# Editing an antibody Fv against a bacterial HMA domain

The starting design is an antibody Fv that sits across the helices and adjoining loops of an HMA domain-containing protein from Lapidilactobacillus.

Target sequence: MEQLTITLEPLACQSCFEQIQDALEQQPGVGEVAAYFKTNKLVIQFNLKSTSDAELEKVVTSMGYNVAKTSVAR

Starting design: VH: QITLKESGPTLVKPTQTLTLTCTVSGFSLTSAQVHWIRQPPGKALEWLGVISILGVTRYNAAFMSRLTITKDNSKNQVVLTMNNMDPVDTATYYCARDLLGRPAFDYWGQGTLVTVSS VL: DIQMTQSPSSLSASVGDRVTITCKASQDVNIGVAWYQQKPGKAPKLLIYDASTRHTGVPDRFSGSGYGTDFTFTISSLQPEDIATYFCQQGYSYPFTFGQGTKLEIK

Computed backbone of the complex, before any changes:
């Protein structure tokens, strides 16, 4: 499992994070998704054989949320 | 022009399943989320659930066991299914679009009154 | 669930009056509050979102303020067409919840 960290532009709602978390958890190859509302971060465990960091970032941006930065730990 | 319109039966017997269709125009279901919200006569609005751009759903826990929201992007339709209707479910049912990424509703359908009685 | 409690439940005012309606959340909702106008037999119309941001096309006489648990909606100079029920909504946390409404009448 690889780890993607997505930092979003600041959001003022917990429901926004829950919505993104739900969408990511339904993607193929995604394990645990942790949402850190105080720091605007999502930490995603994923399998490179099934998906990619780029595909997961697209899920977030296609929902209309702005991504400030990403990082991948392997 | 952005519009949403609810359609379906206006009279349902207790225990039956309600199916309502929200038909949208002037925007794509691939670019906006649609919510279902109801208003019992003389009472506050109640949020039922949402379907996201990607088809991910979230439901109000109070209704979750009997509520399903689906959509067909190519038909511009969002469908609400609610099982085991009861007279307390009598309400005007609305579909509404949110402000993208904001939990507020900028466009609403006209609403459809659904009466649940014997 | 976060309860939204409005005050007053009804109110009667004259054209030109300043009207203030309050909404109190049972838990912190940051700025995640919207305000709606609903006329009899019609769908709600969005006026204010994010506590204080006026939606496009909404007249300047409508405003909102607040943070956390205490929110205020104001009509600075009441017009005859403003007869309606007004209500708040929080969208900070699921499930989204609505105030019971304030029925506004003209004297």
């Amino acid at each position: 499992m690889e780890q993607l960290t997505i930092t979003l532009e600041p959001l003022a709602c917990q429901s926004c994070f829950e919505q993104i978390q739900d969408a990511l958890e339904q993607q193929p190859g995604v394990g645990e998704v942790a949402a850190y509302f105080k720091t605007n971060k999502l930490v995603i465990q994923f399998n490179l054989k099934s998906t990619s960091d780029a595909e997961l970032e697209k899920v977030v941006t296609s929902m209309g949320y702005n991504v400030a930065k990403t990082s991948v730990a392997r | 022009q952005i519009t949403l319109k609810e359609s379906g039966p206006t009279l349902v017997k207790p225990t039956q399943t309600l199916t309502l269709t929200c038909t949208v125009s002037g925007f794509s279901l691939t670019s906006a989320q649609v919510h279902w919200i109801r208003q019992p006569p003389g009472k506050a609005l109640e949020w039922l659930g949402v379907i996201s751009i990607l088809g991910v759903t979230r439901y109000n826990a109070a209704f979750m066991s009997r509520l399903t929201i689906t959509k067909d992007n190519s038909k511009n339709q969002v469908v609400l299914t609610m099982n085991n209707m009861d007279p307390v479910d009598t309400a005007t049912y609305y579909c509404a679009r949110d402000l993208l990424g904001r939990p507020a509703f900028d466009y609403w359908g006209q609403g459809t009154l659904v009466t649940v009685s014997s | 669930d976060i309860q939204m409690t409005q005050s007053p439940s009804s109110l009667s005012a004259s054209v030109g009056d300043r009207v203030t309606i309050t909404c109190k959340a049972s838990q912190d909702v940051n700025i995640g509050v919207a305000w709606y106008q609903q006329k009899p037999g019609k769908a709600p119309k969005l006026l204010i979102y994010d506590a204080s941001t006026r939606h496009t096309g909404v007249p300047d006489r409508f405003s909102g303020s607040g943070y956390g648990t205490d929110f205020t909606f104001t009509i600075s100079s009441l017009q005859p067409e403003d007869i309606a029920t007004y209500f708040c909504q929080q969208g900070y946390s699921y499930p989204f919840t609505f105030g019971q409404g304030t029925k506004l009448e003209i004297k």

Antibody residues are labelled HC for the heavy chain or LC for the light chain, and numbering runs sequentially along each chain.

In CDR-L3, LC Tyr92 lies against target Ala12, Cys13, Gln14 and Phe37, while its backbone hydrogen-bonds to the backbone of target Gln14 and Ser15. LC Gly91, Tyr94 and Phe96 gather around that serine, and LC Ile31 of CDR-L1 rests on target Ala12.

In CDR-H1, HC Gln33 hydrogen-bonds to target Gln19. CDR-H2 lays HC Ile53, Leu54 and Val56 along the helices, with HC Arg58 forming salt bridges to target Glu18 and Asp22. From CDR-H3, HC Leu100 meets target Gly64 and HC Pro103 meets target Cys13.

All structures and effects here are computed predictions, untested at the bench. Each mutant is built on, and compared with, the baseline: the best design so far.

## LC Y92P

With LC Y92P, the design ranks far worse. The tyrosine supplies both ring packing and backbone hydrogen bonds around target Gln14. Proline lacks the aromatic ring and the backbone NH, so it probably disrupts both, although the mutant's pose is too uncertain to confirm this.

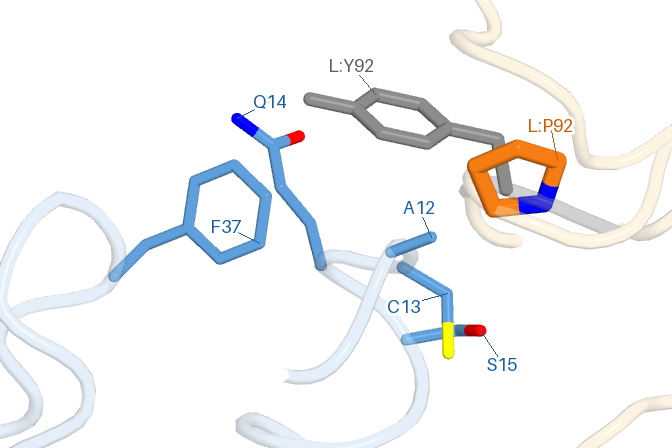
LC Y92P laid onto the baseline pose, with the old side chain in gray, the new one in orange, and target Ala12, Cys13, Gln14, Ser15 and Phe37 in blue. Throughout, dashed lines are the polar contacts of just the one model drawn; some don't hold up in repeat predictions, and the text doesn't count them.

## LC N30S

LC N30S is predicted to be neutral, so the baseline stands. Asparagine and serine both only graze target Ala12, suggesting that little depends on this CDR-L1 side chain. Elsewhere, HC Leu54 loses contact with target Val59 at no apparent cost.

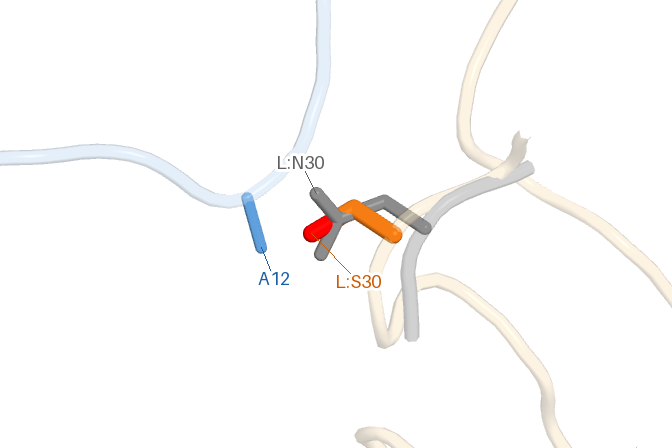
LC N30S beside target Ala12.

## HC P103L

The edit HC P103L is predicted to impair binding and is dropped. Proline rests against target Cys13, whereas the leucine mutant cannot be placed reliably. A longer side chain may fit poorly here, and CDR-H3 may miss the stiffness of proline's ring.

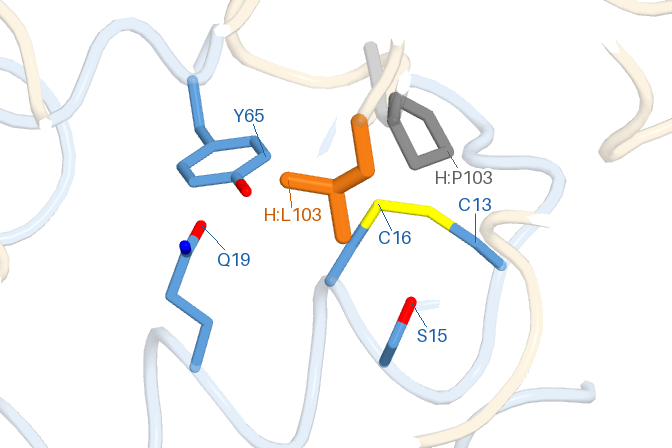
HC P103L with target Cys13, Ser15, Cys16, Gln19 and Tyr65.

## HC Q33F

HC Q33F ranks about level with the baseline, which keeps its glutamine. The hydrogen bond to target Gln19 gives way to a ring lying against the same residue. Packing may roughly compensate for the lost polar interaction.

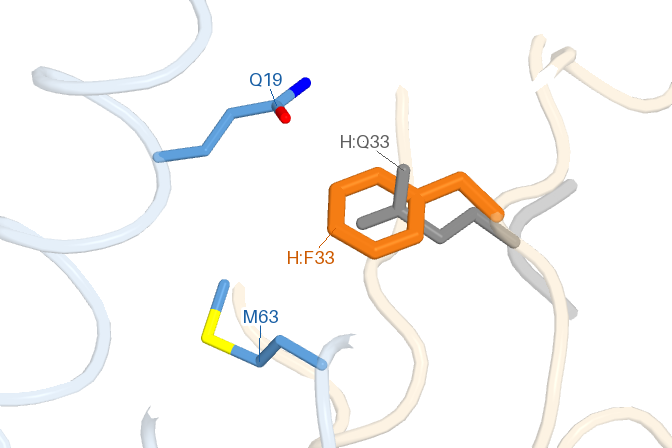
HC Q33F near target Gln19 and Met63.

## HC R58K

The prediction for HC R58K is neutral, and arginine stays. Arginine leans on target Glu18 and forms salt bridges with both Glu18 and Asp22, while lysine keeps only the bridge to Glu18. A positive charge beside this acidic patch seems adequate without arginine's wider reach.

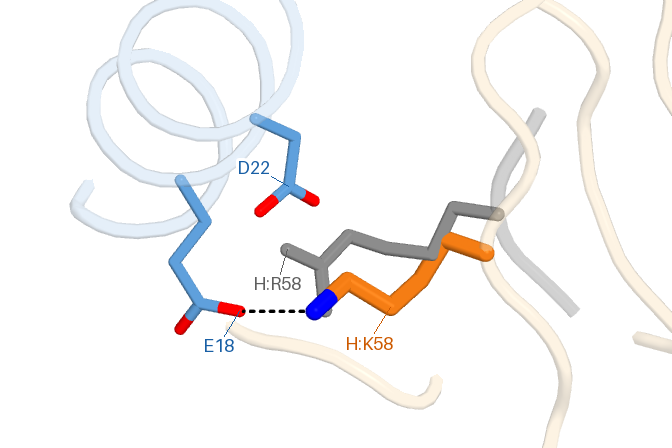
HC R58K with target Glu18 and Asp22.

## HC P103T

HC P103T ranks worse than the baseline. No dependable pose shows whether threonine preserves proline's contact with target Cys13. Since this small polar residue and the larger leucine both fall short, proline's shape or its restraint on the backbone probably matters more than size alone.

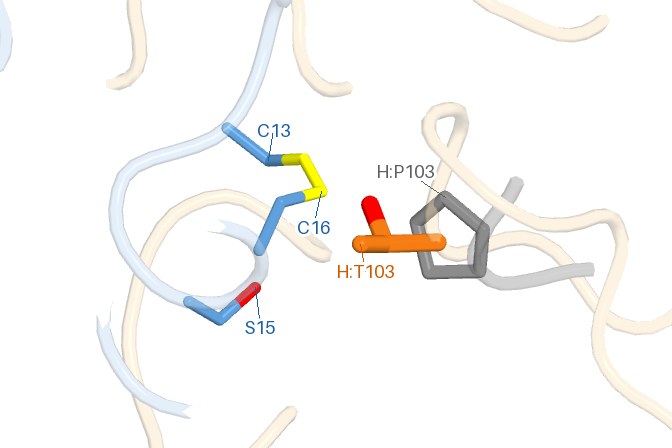
HC P103T alongside target Cys13, Ser15 and Cys16.

## HC L100G

HC L100G is predicted to be deleterious and is set aside. Leucine covers target Gly64, in a loop, and glycine has no side chain to do the same. It may also loosen CDR-H3, though the mutant's uncertain placement leaves both explanations open.

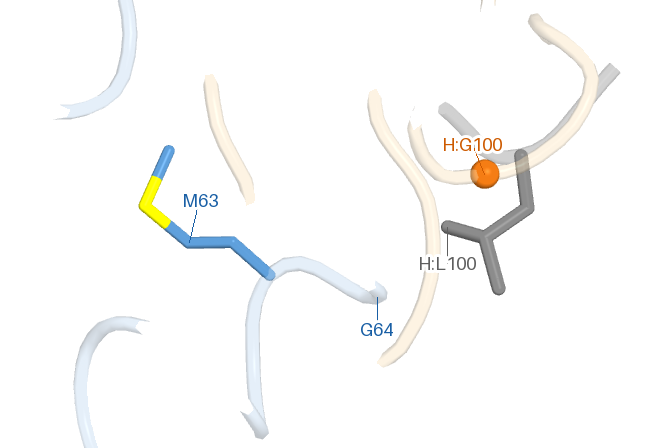
HC L100G near target Met63 and Gly64.

## LC Y94L

The LC Y94L mutant ranks worse, leaving the baseline unchanged. Tyrosine lies against target Ser15 and Glu18, while the leucine version has no trustworthy pose. A branched side chain may cover this stretch of helix less well than a flat ring.

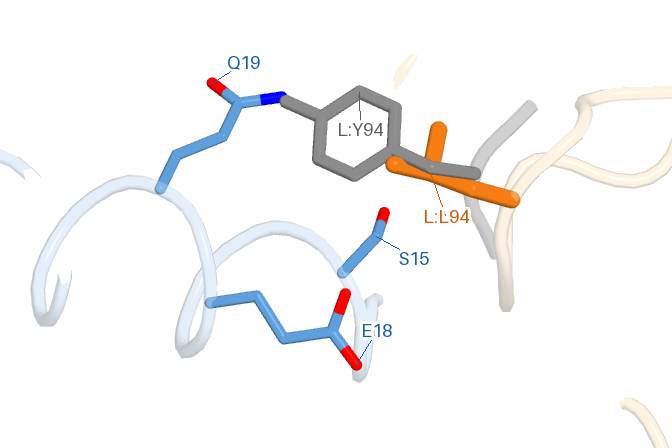
LC Y94L with target Ser15, Glu18 and Gln19.

## LC I31R

LC I31R leaves the ranking essentially unchanged and is not adopted. Arginine rests on target Ala12, as isoleucine does. Its hydrocarbon stem can plausibly supply that contact while the charged tip stays in water.

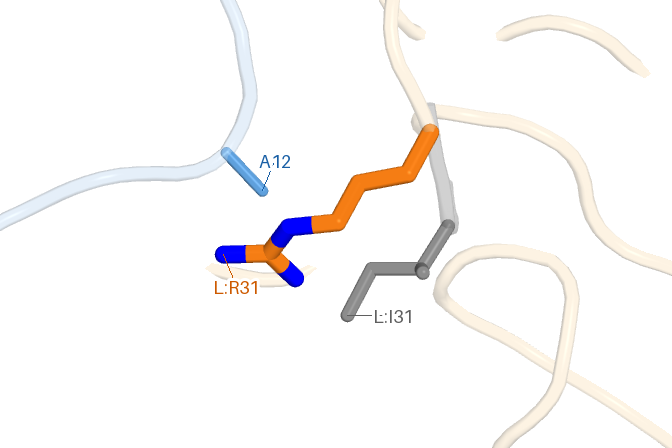
LC I31R next to target Ala12.

## LC V29I

LC V29I is predicted to be neutral, so valine remains. Valine makes no consistent contact with the target, and isoleucine just brushes target Ala12. Meanwhile, HC Ile53 loses contact with target Met63, and HC Leu54 with target Val59, which suggests some tolerance in how CDR-H2 sits.

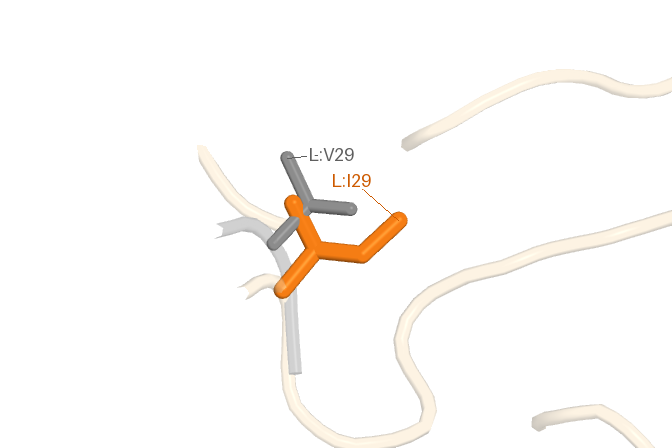
LC V29I, with no target residue close enough to be drawn.

## LC Y92D

LC Y92D is predicted to impair binding and is discarded. A short, charged side chain replaces the ring that spans target Ala12, Cys13, Gln14 and Phe37. The resulting pose is unreliable, but aspartate would likely leave space unfilled and be costly to bury beside a phenylalanine.

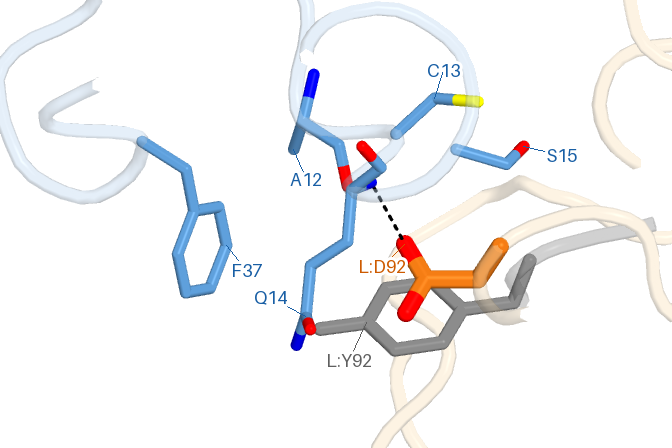
LC Y92D among target Ala12, Cys13, Gln14, Ser15 and Phe37.

## LC Y92F

LC Y92F ranks better and becomes the baseline. Phenylalanine preserves the packing against target Ala12, Cys13, Gln14 and Phe37, along with the backbone hydrogen bonds to Gln14 and Ser15. Elsewhere, HC Leu54 parts from target Val59, and HC Val56 from target Asp22.

These contacts do not explain the gain. One possibility is that this partly nonpolar site prefers a ring without a hydroxyl, a group that needs water or a hydrogen-bonding partner.

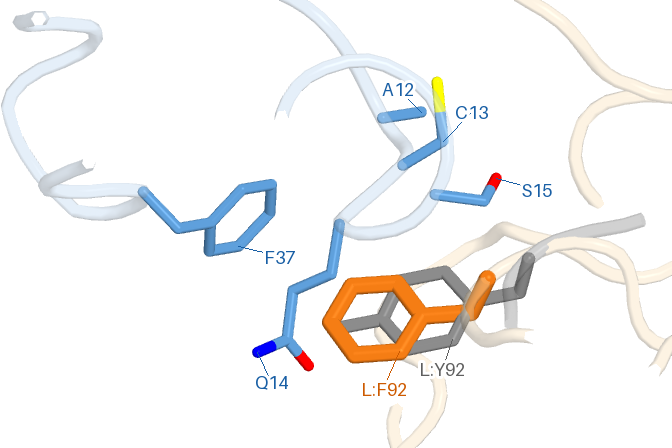
LC Y92F with target Ala12, Cys13, Gln14, Ser15 and Phe37.

## LC Y94L, revisited

On the baseline carrying LC Phe92, LC Y94L ranks far worse. Here LC Tyr94 lies against target Ser15, Glu18 and Gln19 and also hydrogen-bonds to Gln19. The leucine mutant again cannot be positioned with confidence, and the larger penalty may reflect the tyrosine's fuller engagement in this background.

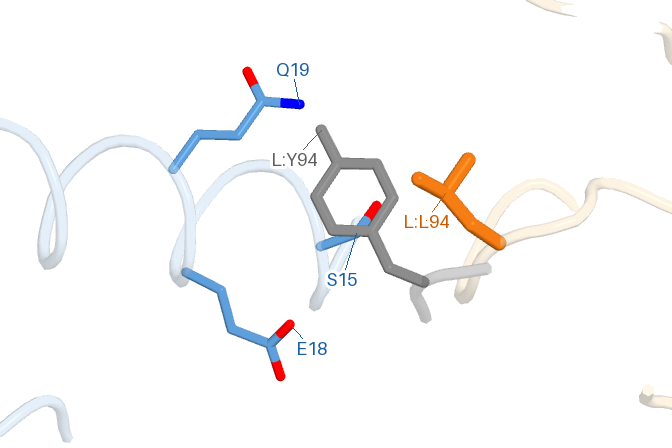
LC Y94L beside target Ser15, Glu18 and Gln19.

## LC Y94F

LC Y94F is predicted to improve binding and joins LC Y92F in the baseline. The hydrogen bond to target Gln19 disappears, but the ring still covers target Ser15, Glu18 and Gln19, and HC Pro103 gains contact with target Cys16.

Read alongside the leucine mutants, this suggests that the ring is the valuable part of the tyrosine. An interface hydrogen bond can be worth little when its partners must give up bonds to water to form it.

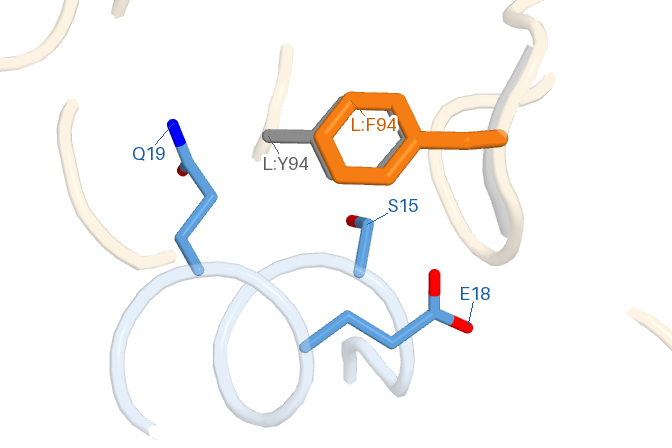
LC Y94F with target Ser15, Glu18 and Gln19.

## LC F92T

LC F92T is predicted to be strongly deleterious, so phenylalanine stays. Threonine retains the backbone hydrogen bonds to target Gln14 and Ser15 but loses the packing against Ala12, Cys13, Gln14 and Phe37. Backbone pairing alone appears insufficient without a large side chain covering the patch.

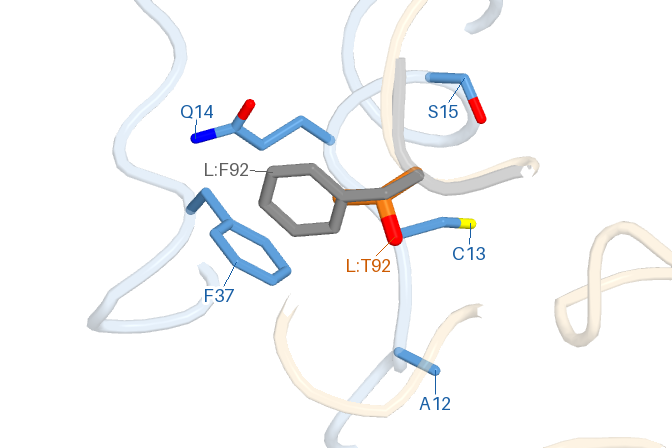
LC F92T among target Ala12, Cys13, Gln14, Ser15 and Phe37.

## HC L100R

With HC L100R, the design ranks far worse. Leucine in this baseline lies against target Gly64 and Tyr65, whereas arginine finds no lasting contact, perhaps because it is too long and polar for this spot.

The wider interface shifts too. HC Gln33 loses its hydrogen bond to target Gln19, and HC Val56 leaves target Ala23 and Gln26. HC Leu54 now meets target Ser62, while HC Arg102 hydrogen-bonds to the backbone of target Pro10, and LC Ser93 to target Ser15. These additions apparently fail to compensate.

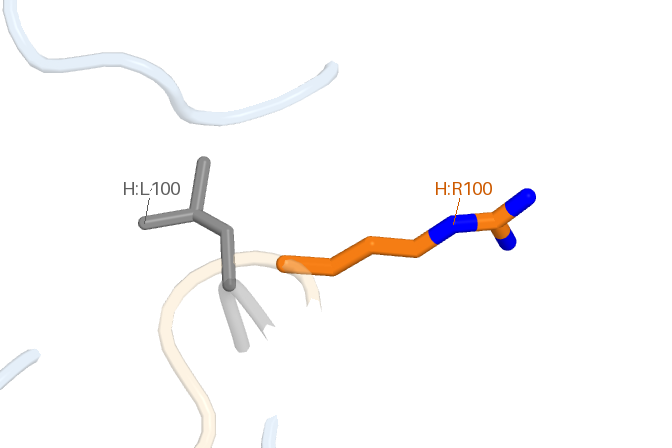
HC L100R, with the old binder laid onto the new pose and no target residue close enough to be drawn.

## LC F92H

The edit LC F92H is predicted to impair binding and is not kept. Histidine maintains the backbone pairing and the packing against target Cys13, Gln14 and Phe37, even adding a hydrogen bond to the Gln14 backbone. However, it loses target Ala12, and HC Pro103 loses target Cys16. A smaller, more polar ring seems only a partial substitute for phenylalanine.

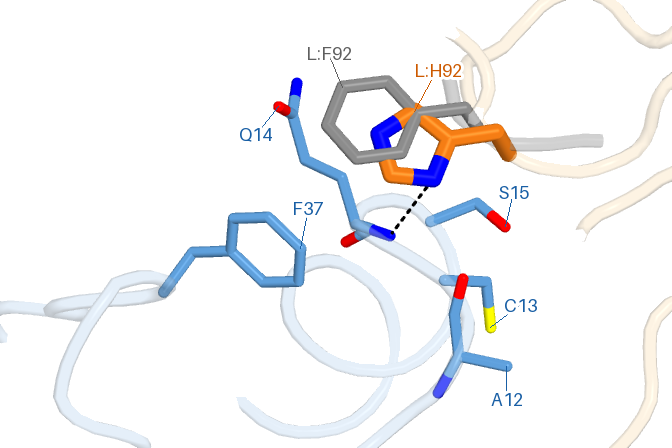
LC F92H with target Ala12, Cys13, Gln14, Ser15 and Phe37.

## HC L100P

HC L100P is predicted to be beneficial and enters the baseline. Proline keeps leucine's contacts with target Gly64 and Tyr65, and the backbone of neighboring HC Gly101 gains a hydrogen bond to Tyr65, although HC Pro103 gives up target Cys16. Proline may hold CDR-H3 in a shape suited to this target loop, which flexible glycine and long, charged arginine would be less able to do.

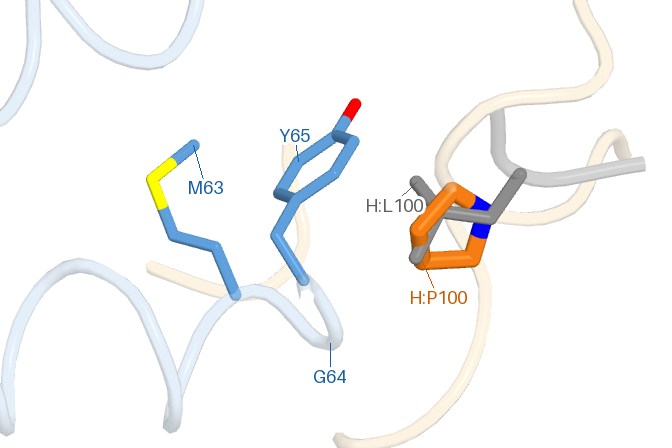
HC L100P beside target Met63, Gly64 and Tyr65.

## LC Y92F, LC Y94F and HC L100P together

The best design overall carries LC Y92F, LC Y94F and HC L100P. It ranks far better than the start, and its interface is predicted with confidence.

Final design: VH: QITLKESGPTLVKPTQTLTLTCTVSGFSLTSAQVHWIRQPPGKALEWLGVISILGVTRYNAAFMSRLTITKDNSKNQVVLTMNNMDPVDTATYYCARDLPGRPAFDYWGQGTLVTVSS VL: DIQMTQSPSSLSASVGDRVTITCKASQDVNIGVAWYQQKPGKAPKLLIYDASTRHTGVPDRFSGSGYGTDFTFTISSLQPEDIATYFCQQGFSFPFTFGQGTKLEIK

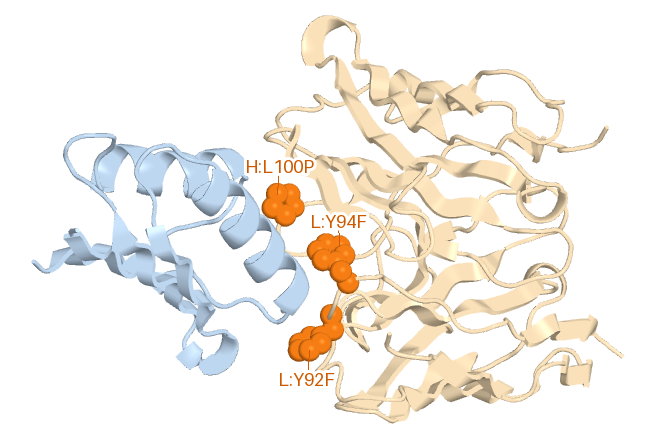
The whole final complex, with the target in pale blue, the binder in pale orange and the side chains that differ from the start as orange spheres.

## What this target wants from a binder

The predictions favor nonpolar aromatic rings in CDR-L3. LC Phe92 covers target Ala12, Cys13, Gln14 and Phe37 while pairing with the target backbone, and LC Phe94 covers target Ser15, Glu18 and Gln19. Phenylalanine outranks tyrosine at both sites. The residues to avoid are proline, aspartate, threonine and histidine at LC 92, and leucine at LC 94.

In CDR-H3, the predictions favor compact, rigid residues: HC Pro100 against target Gly64 and Tyr65, and HC Pro103 against target Cys13. Glycine or arginine at HC 100, and leucine or threonine at HC 103, are expected to weaken binding.

There is more latitude elsewhere, at least among the edits tried. HC 58 accepts arginine or lysine beside target Glu18, HC 33 can meet target Gln19 through hydrogen bonding or packing, and the edits at LC 29 to 31 are predicted to be neutral. Overall, the modelled interface seems to reward close packing and well-shaped loops more reliably than extra hydrogen bonds.